The surface that this minibinder covered on the OsmC-like protein from Brevibacillus was largely helical and rich in lysine and arginine. Among these basic side chains lay a nonpolar patch of isoleucine, leucine and proline, bordered by polar groups.

Target sequence: MQFTQMNQNLQTTLPYGNLTISSDRQQGFKPIDLLVSAIAGCSQIVFTRILEKKRISYNSLTLHVDAVQSENAPNPLTKISLIYTITGSDLVQEKLDKALRLVPPNCTIIQSLHPNTEVVEQVIISKA

Starting binder: SNFDLDRVRREMERLGEADLPNDALNVGLDGFDRLFAELDDPRASDREKREVERLIDALWDVMVEVMAGVMARRAARAAANQ

Predicted starting complex, target first:
């Protein structure tokens, strides 16, 4: 991958599209927001593959992510909480919890985090 | 059912102990594909379907145990390196 500086921001063309990285959220994506997005995406890909293989059907899936950074510069990520909200007619909490427990060892991005970074994943069944 | 859960368990345990959780996961997910194919057979009796459903539940428990072991061994390794 090749990145080019433009107007003090960093730009690249990825297969899906252009990406601009900036310290200013008005000019591009902040690095921390990209890291959080990568963690969320990796977790969701693994989780939904497992759900599909177990034939767990659902109507919607929403993921809320809460990221905590250290107060000490350079403010590394110390905790990330991923909370799924899932809707569907035949969902069983115990099966969803078992599927979610398979995610961390099989998520490349989660396994790439510092060992001291706390990762918590939860799934809540909601009515549509 | 022609599904040999003990053979699949041993394979997943071996892979998990070798710190290959993704390979172990794929073995387990392939097991679900085979078990669900048996469940989908329109010639399967209610008794056969219940047996396959029990095997699906048992496979889940094996997968959870194997992955818990992977995470525990990785945590112990990380602590030893501090």
């Amino acid at each position: 991958m090749q990145f080019t500086q433009m107007n003090q921001n960093l730009q690249t063309t990825l297969p899906y599209g252009n990406l601009t990285i900036s310290s200013d959220r008005q000019q591009g994506f902040k690095p921390i927001d990209l890291l959080v997005s990568a963690i969320a995406g990796c977790s969701q890909i693994v989780f939904t593959r497992i759900l599909e293989k177990k034939r767990i059907s659902y109507n919607s899936l929403t993921l809320h992510v809460d990221a905590v950074q250290s107060e000490n510069a350079p403010n590394p990520l110390t905790k990330i909480s991923l909370i799924y909200t899932i809707t569907g007619s035949d969902l069983v909490q115990e099966k969803l919890d078992k599927a979610l427990r398979l995610v961390p060892p099989n998520c490349t991005i989660i396994q790439s985090l510092h060992p001291n970074t706390e990762v918590v994943e939860q799934v809540i069944i909601s009515k549509a | 059912s022609n599904f040999d859960l003990d053979r699949v368990r041993r394979e997943m345990e071996r892979l998990g102990e070798a710190d290959l959780p993704n390979d172990a996961l794929n073995v387990g997910l392939d097991g679900f594909d085979r078990l669900f194919a048996e469940l989908d057979d329109p010639r399967a009796s209610d008794r056969e379907k219940r047996e396959v459903e029990r095997l699906i539940d048992a496979l889940w428990d094996v997968m959870v145990e194997v992955m818990a072991g992977v995470m525990a061994r990785r945590a112990a390794r990380a602590a030893a390196n501090q």

The binder's second helix ran along target Arg49 to Arg55 and reached Pro105 and Asn106, while its third helix made contacts from target Ile50 and Lys54 across Leu102 to Asn116. All structures and outcomes described here were computed rather than measured. The starting design served as the first reference.

The first round examined Asp33Phe, and predicted binding was on a par with the reference. The aspartate, on the second helix, had formed a salt bridge with target Lys53, whereas phenylalanine found no lasting partner. That charge pair appeared dispensable, and the swap was not kept.

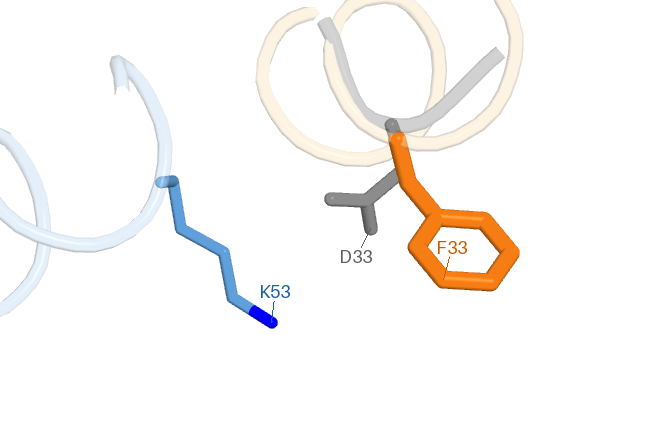
Asp33Phe beside target Lys53, with the old side chain gray, the new one orange and target residues blue. In every panel, a dashed line is a polar contact in that particular model; some don't hold up in repeat predictions, and the text doesn't count them.

With Phe36Tyr, the complex was predicted to form more readily. The ring still lay against target Lys54 and Arg55, and the added hydroxyl made hydrogen bonds to Lys54, including its backbone. Gaining polar contacts without giving up packing probably explained the improvement, and this variant became the reference.

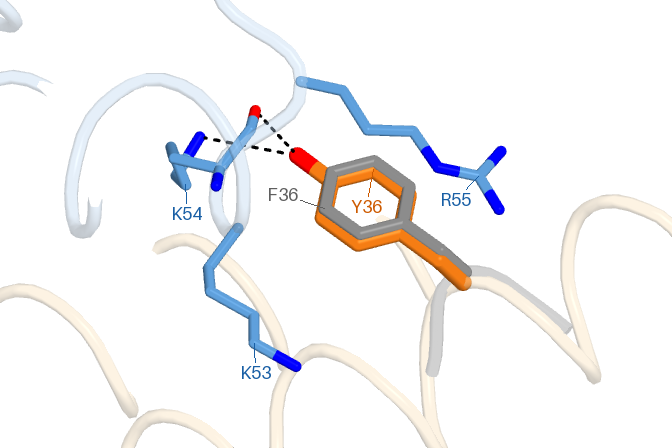
Phe36Tyr with target Lys53, Lys54 and Arg55.

Calculations indicated that Asp33His/Asp61Gly disfavored complex formation. The salt bridges to target Lys53 and Lys98 both disappeared. Since the first had already seemed expendable, suspicion fell on binder position 61, where glycine could also loosen the third helix, but neither swap was tested alone.

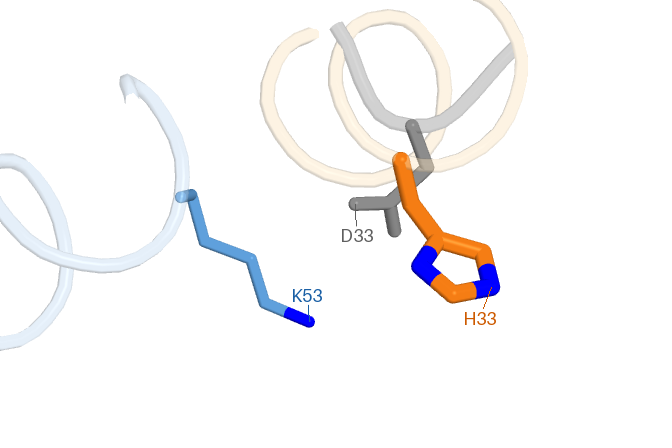
Asp33His with target Lys53.

The Asn22Thr variant was expected to bind about as well as the reference. Threonine preserved the hydrogen bonds to target Asn106, including the backbone one, so either small polar residue seemed to serve. Asparagine stayed.

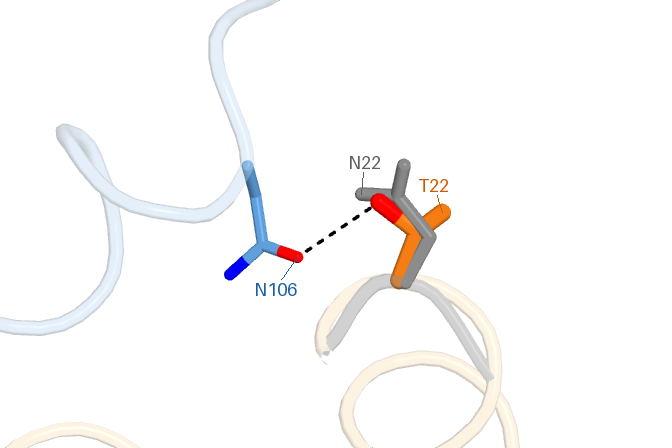
Asn22Thr with target Asn106.

For Leu25Tyr, the computed result was a large loss of binding. Tyrosine still touched target Ile50 and Asn106, but the hydrogen bonds from binder Asn22 to target Asn106 and from binder Asn26 to target Arg49 were gone. The larger ring probably pushed this part of the second helix out of position.

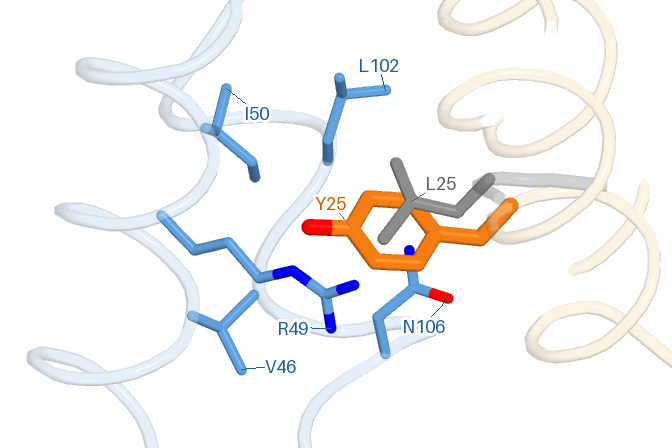
Leu25Tyr among target Val46, Arg49, Ile50, Leu102 and Asn106.

When the binder carried Pro21Leu/Asn26Tyr, the modelled complex formed far less readily. Leucine still met target Pro105, and tyrosine both bonded to and leaned on target Arg49. However, binder Asn22 lost its hydrogen bonds to target Asn106, and binder Leu29 came away from Arg49. Added bulk may again have disturbed neighbouring contacts, though the two swaps could not be separated.

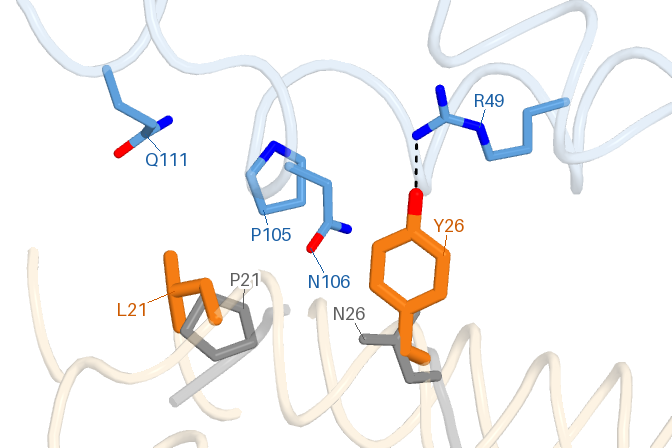
Pro21Leu/Asn26Tyr with target Arg49, Pro105, Asn106 and Gln111.

Leu25His/Asp33Gln was calculated to disfavor the complex strongly. The binder could not be placed reliably, so no new contacts could be read. A polar ring replacing the leucine against target Ile50 and Asn106 was a plausible cause, given the tyrosine result, although the salt-bridging aspartate was also removed.

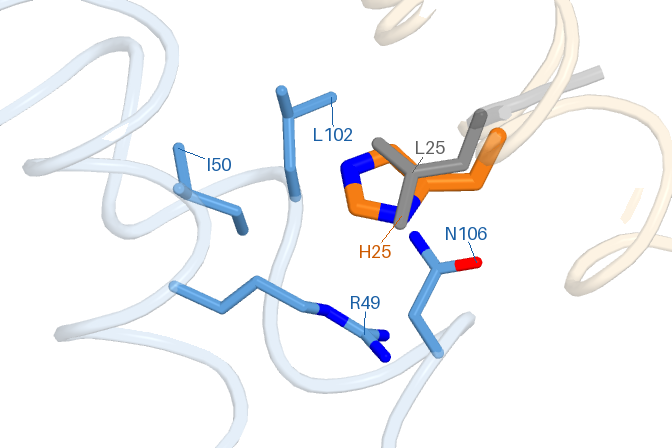
Leu25His with target Arg49, Ile50, Leu102 and Asn106.

The Trp60Phe/Met67Ala variant was predicted to bind far better. Both swaps shrank side chains on the third helix. Phenylalanine kept tryptophan's contacts with target Lys54, Lys98 and Ala99, gave up Ile50 and Leu102, and reached Lys95. Alanine kept methionine's contact with target Leu102 but not Pro105. Meanwhile, binder Phe32 gained target Lys53 and binder Val64 gained target Leu102, suggesting that less bulk let the helices settle more snugly. Neither swap could be credited alone, and both joined Tyr36 in the new reference.

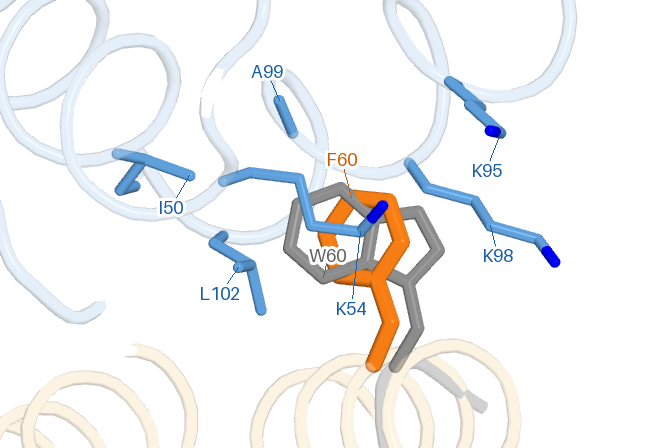
Trp60Phe among target Ile50, Lys54, Lys95, Lys98, Ala99 and Leu102.

The next round examined Gln82Asn and found no clear change in predicted binding. The binder's terminal glutamine had hydrogen-bonded to target Asn116, which the shorter amide only grazed. This peripheral bond seemed to matter little, and the reference stood.

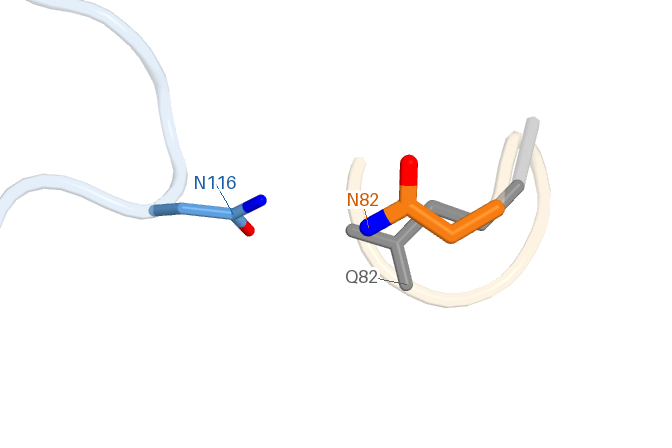
Gln82Asn with target Asn116.

With Asn22Thr/Arg74Lys, the complex was expected to form as readily as before. Threonine again held target Asn106, while lysine kept arginine's hydrogen bond to target Gln111 and also rested against it. These conservative swaps were not carried forward.

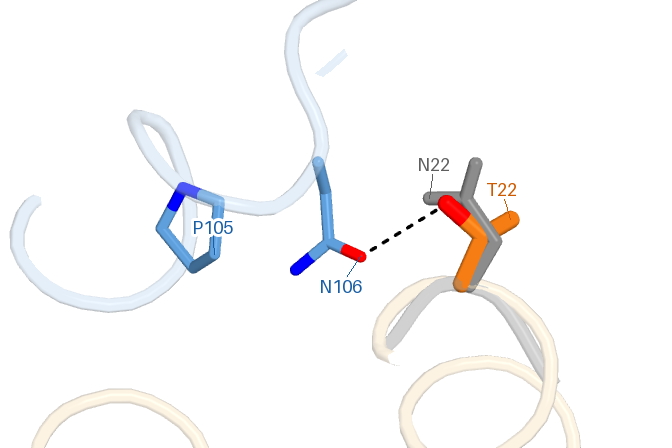
Asn22Thr with target Pro105 and Asn106.

Calculations showed Arg74Ser to be neutral toward complex formation. Serine made no steady contact with target Gln111, suggesting that this bond was optional too. Elsewhere, target Lys54 traded a hydrogen bond from binder Tyr36 for a salt bridge with binder Asp57. The reference kept its arginine.

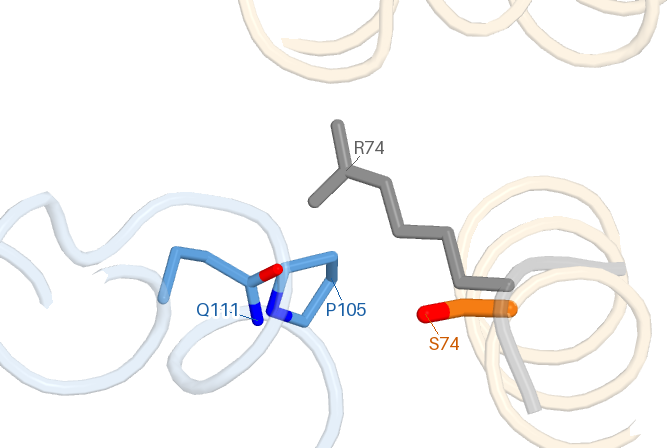
Arg74Ser with target Pro105 and Gln111.

The Pro21Val/Asp40Trp variant was predicted to bind far worse. In the reference, the proline had rested on target Pro105 and the aspartate had paired with target Arg55, at opposite ends of the second helix. The variant gave no trustworthy binding arrangement, so its contacts could not explain the loss or assign it to either swap.

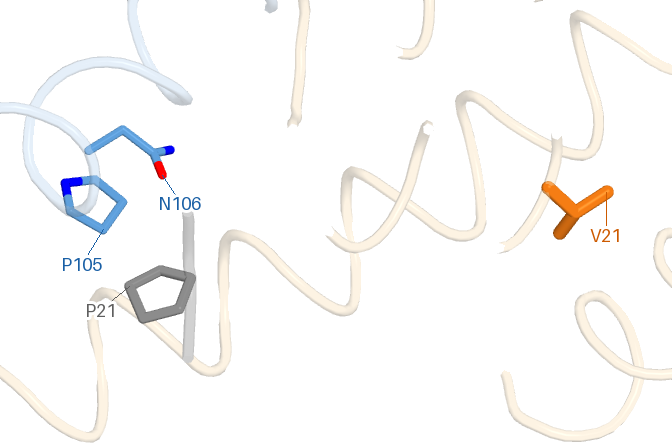
Pro21Val, laid onto the earlier design's pose, with target Pro105 and Asn106.

For Asp61Ala/Met71Phe, modelled binding fell far below the reference. Alanine lost the salt bridge to target Lys98, phenylalanine lost methionine's packing against target Pro104 and Pro105, and binder Val64 left target Arg101. Either swap, or both, could have weakened the third helix's hold.

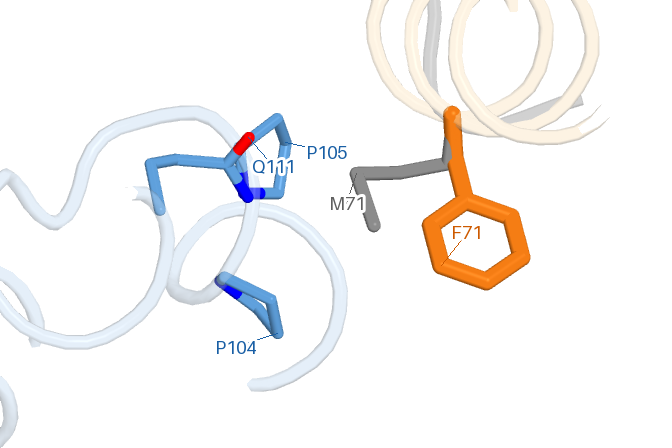
Met71Phe with target Pro104, Pro105 and Gln111.

After Phe32Trp/Phe60Gln, the complex was predicted to form less readily. Tryptophan added target Ile50 to its position's contacts, while binder Leu25 lost it. Glutamine hydrogen-bonded to target Lys54 but no longer covered Lys95 or Ala99. New contacts, including binder Val70 against target Pro105, apparently failed to make up for the lost packing, though neither swap was isolated.

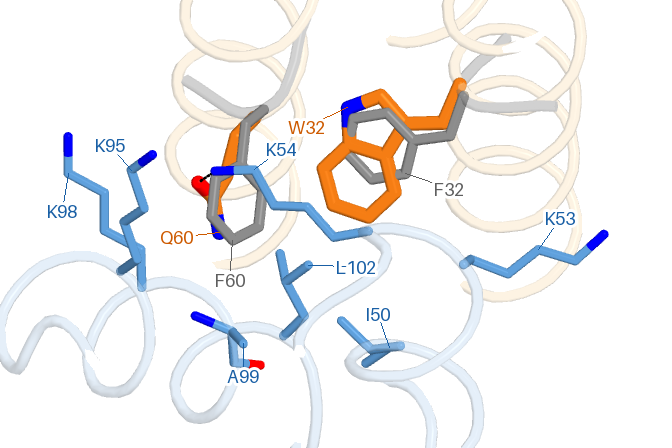
Phe32Trp/Phe60Gln with target Ile50, Lys53, Lys54, Lys95, Lys98, Ala99 and Leu102.

Leu29Phe was computed to be neutral toward the complex. The ring kept target Arg49 and Lys53 and took over Ile50 from binder Leu25, while binder Asn26 lost its bond to Arg49. Gains and losses seemed to cancel, and leucine was retained.

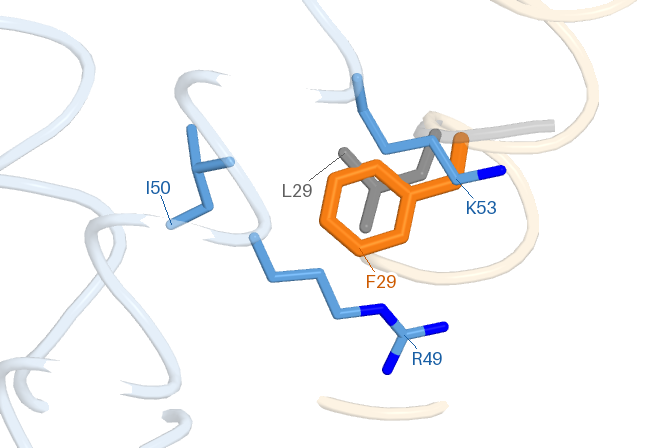
Leu29Phe with target Arg49, Ile50 and Lys53.

The Tyr36Phe variant, a reversal of the earlier swap, was expected to bind about as well as the reference. Packing against target Lys54 and Arg55 survived without the hydroxyl's hydrogen bonds, and binder Asp57 formed a salt bridge with Lys54 that may have compensated. The hydroxyl's benefit thus seemed to depend on the surrounding design. Tyrosine stayed.

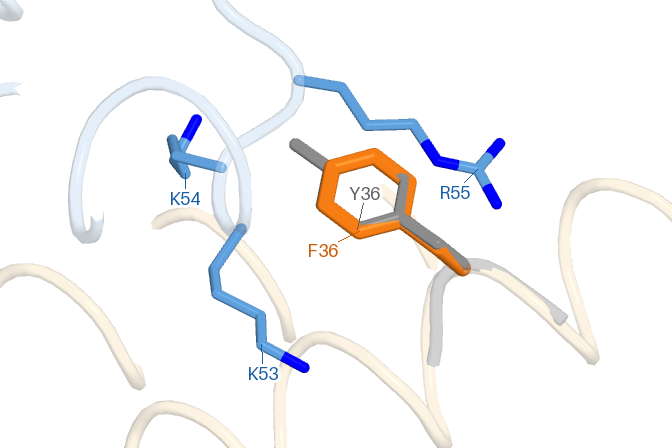
Tyr36Phe with target Lys53, Lys54 and Arg55.

When Met71Tyr was examined, the result was a predicted loss of binding. Like phenylalanine before it, tyrosine made no steady contact where methionine had lain against target Pro104 and Pro105. A flexible chain probably followed those prolines better than a rigid ring could.

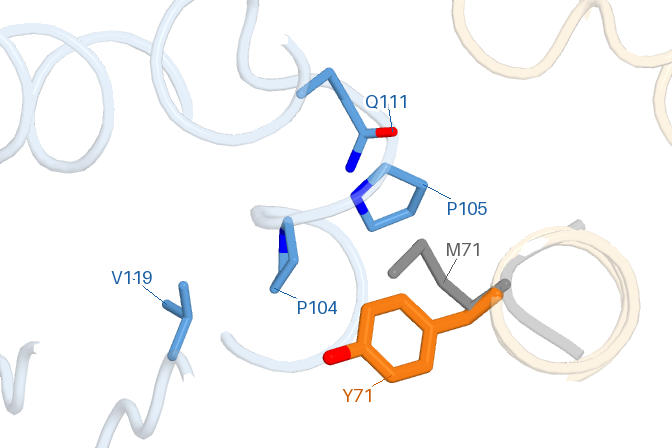
Met71Tyr with target Pro104, Pro105, Gln111 and Val119.

With Met63Ser, the modelled complex formed far less readily. Serine still touched target Leu102, but binder Leu25 left target Ile50, and binder Asn22 and Tyr36 lost hydrogen bonding to target Asn106 and Lys54, respectively. Such scattered losses suggested that methionine's nonpolar bulk helped seat both helices.

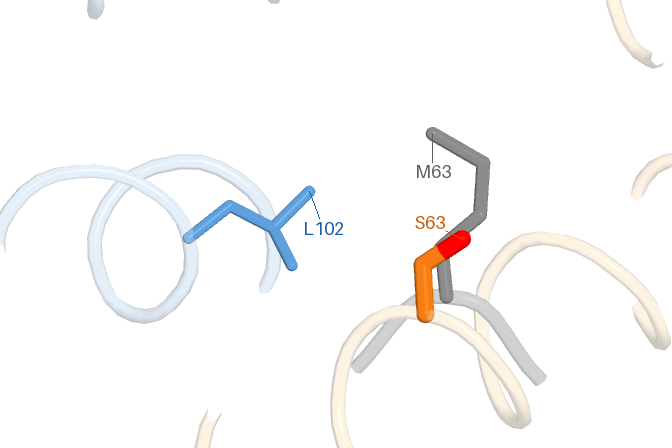
Met63Ser with target Leu102.

The best design overall carried Phe36Tyr/Trp60Phe/Met67Ala. It was predicted to bind far better than the start, with a confidently modelled interface.

Final binder: SNFDLDRVRREMERLGEADLPNDALNVGLDGFDRLYAELDDPRASDREKREVERLIDALFDVMVEVAAGVMARRAARAAANQ

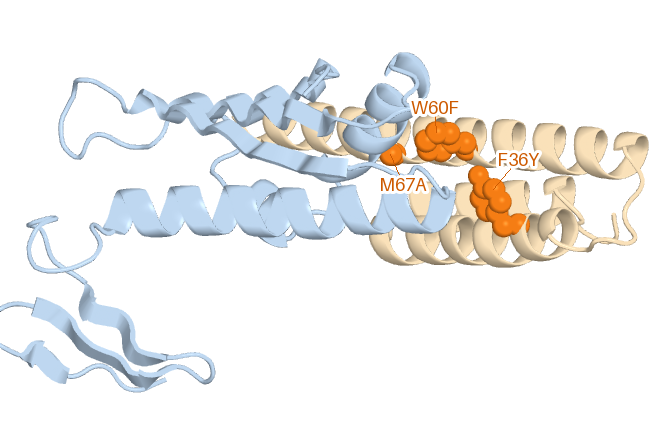
The final complex, with the target pale blue, the binder pale orange and the side chains that differ from the start as orange spheres.

Taken together, the predictions favored nonpolar side chains of the right size over target Ile50, Leu102, Pro104 and Pro105: leucine at binder position 25 and methionines at 63 and 71. They also favored phenylalanine at 60 paired with alanine at 67. An aromatic ring at binder position 36 suited target Lys54 and Arg55, with tyrosine helpful in one setting and neutral in another, while asparagine or threonine at 22 maintained the bonds to target Asn106. Binder Pro21, Asn26, Asp40 and Asp61 seemed worth keeping, although they were changed only in double swaps. Binder positions 29, 33, 74 and 82 each tolerated a single swap. The changes to avoid, on these predictions, were polar rings at 25, aromatic rings at 71, a small polar residue at 63, and glutamine at 60 combined with tryptophan at 32.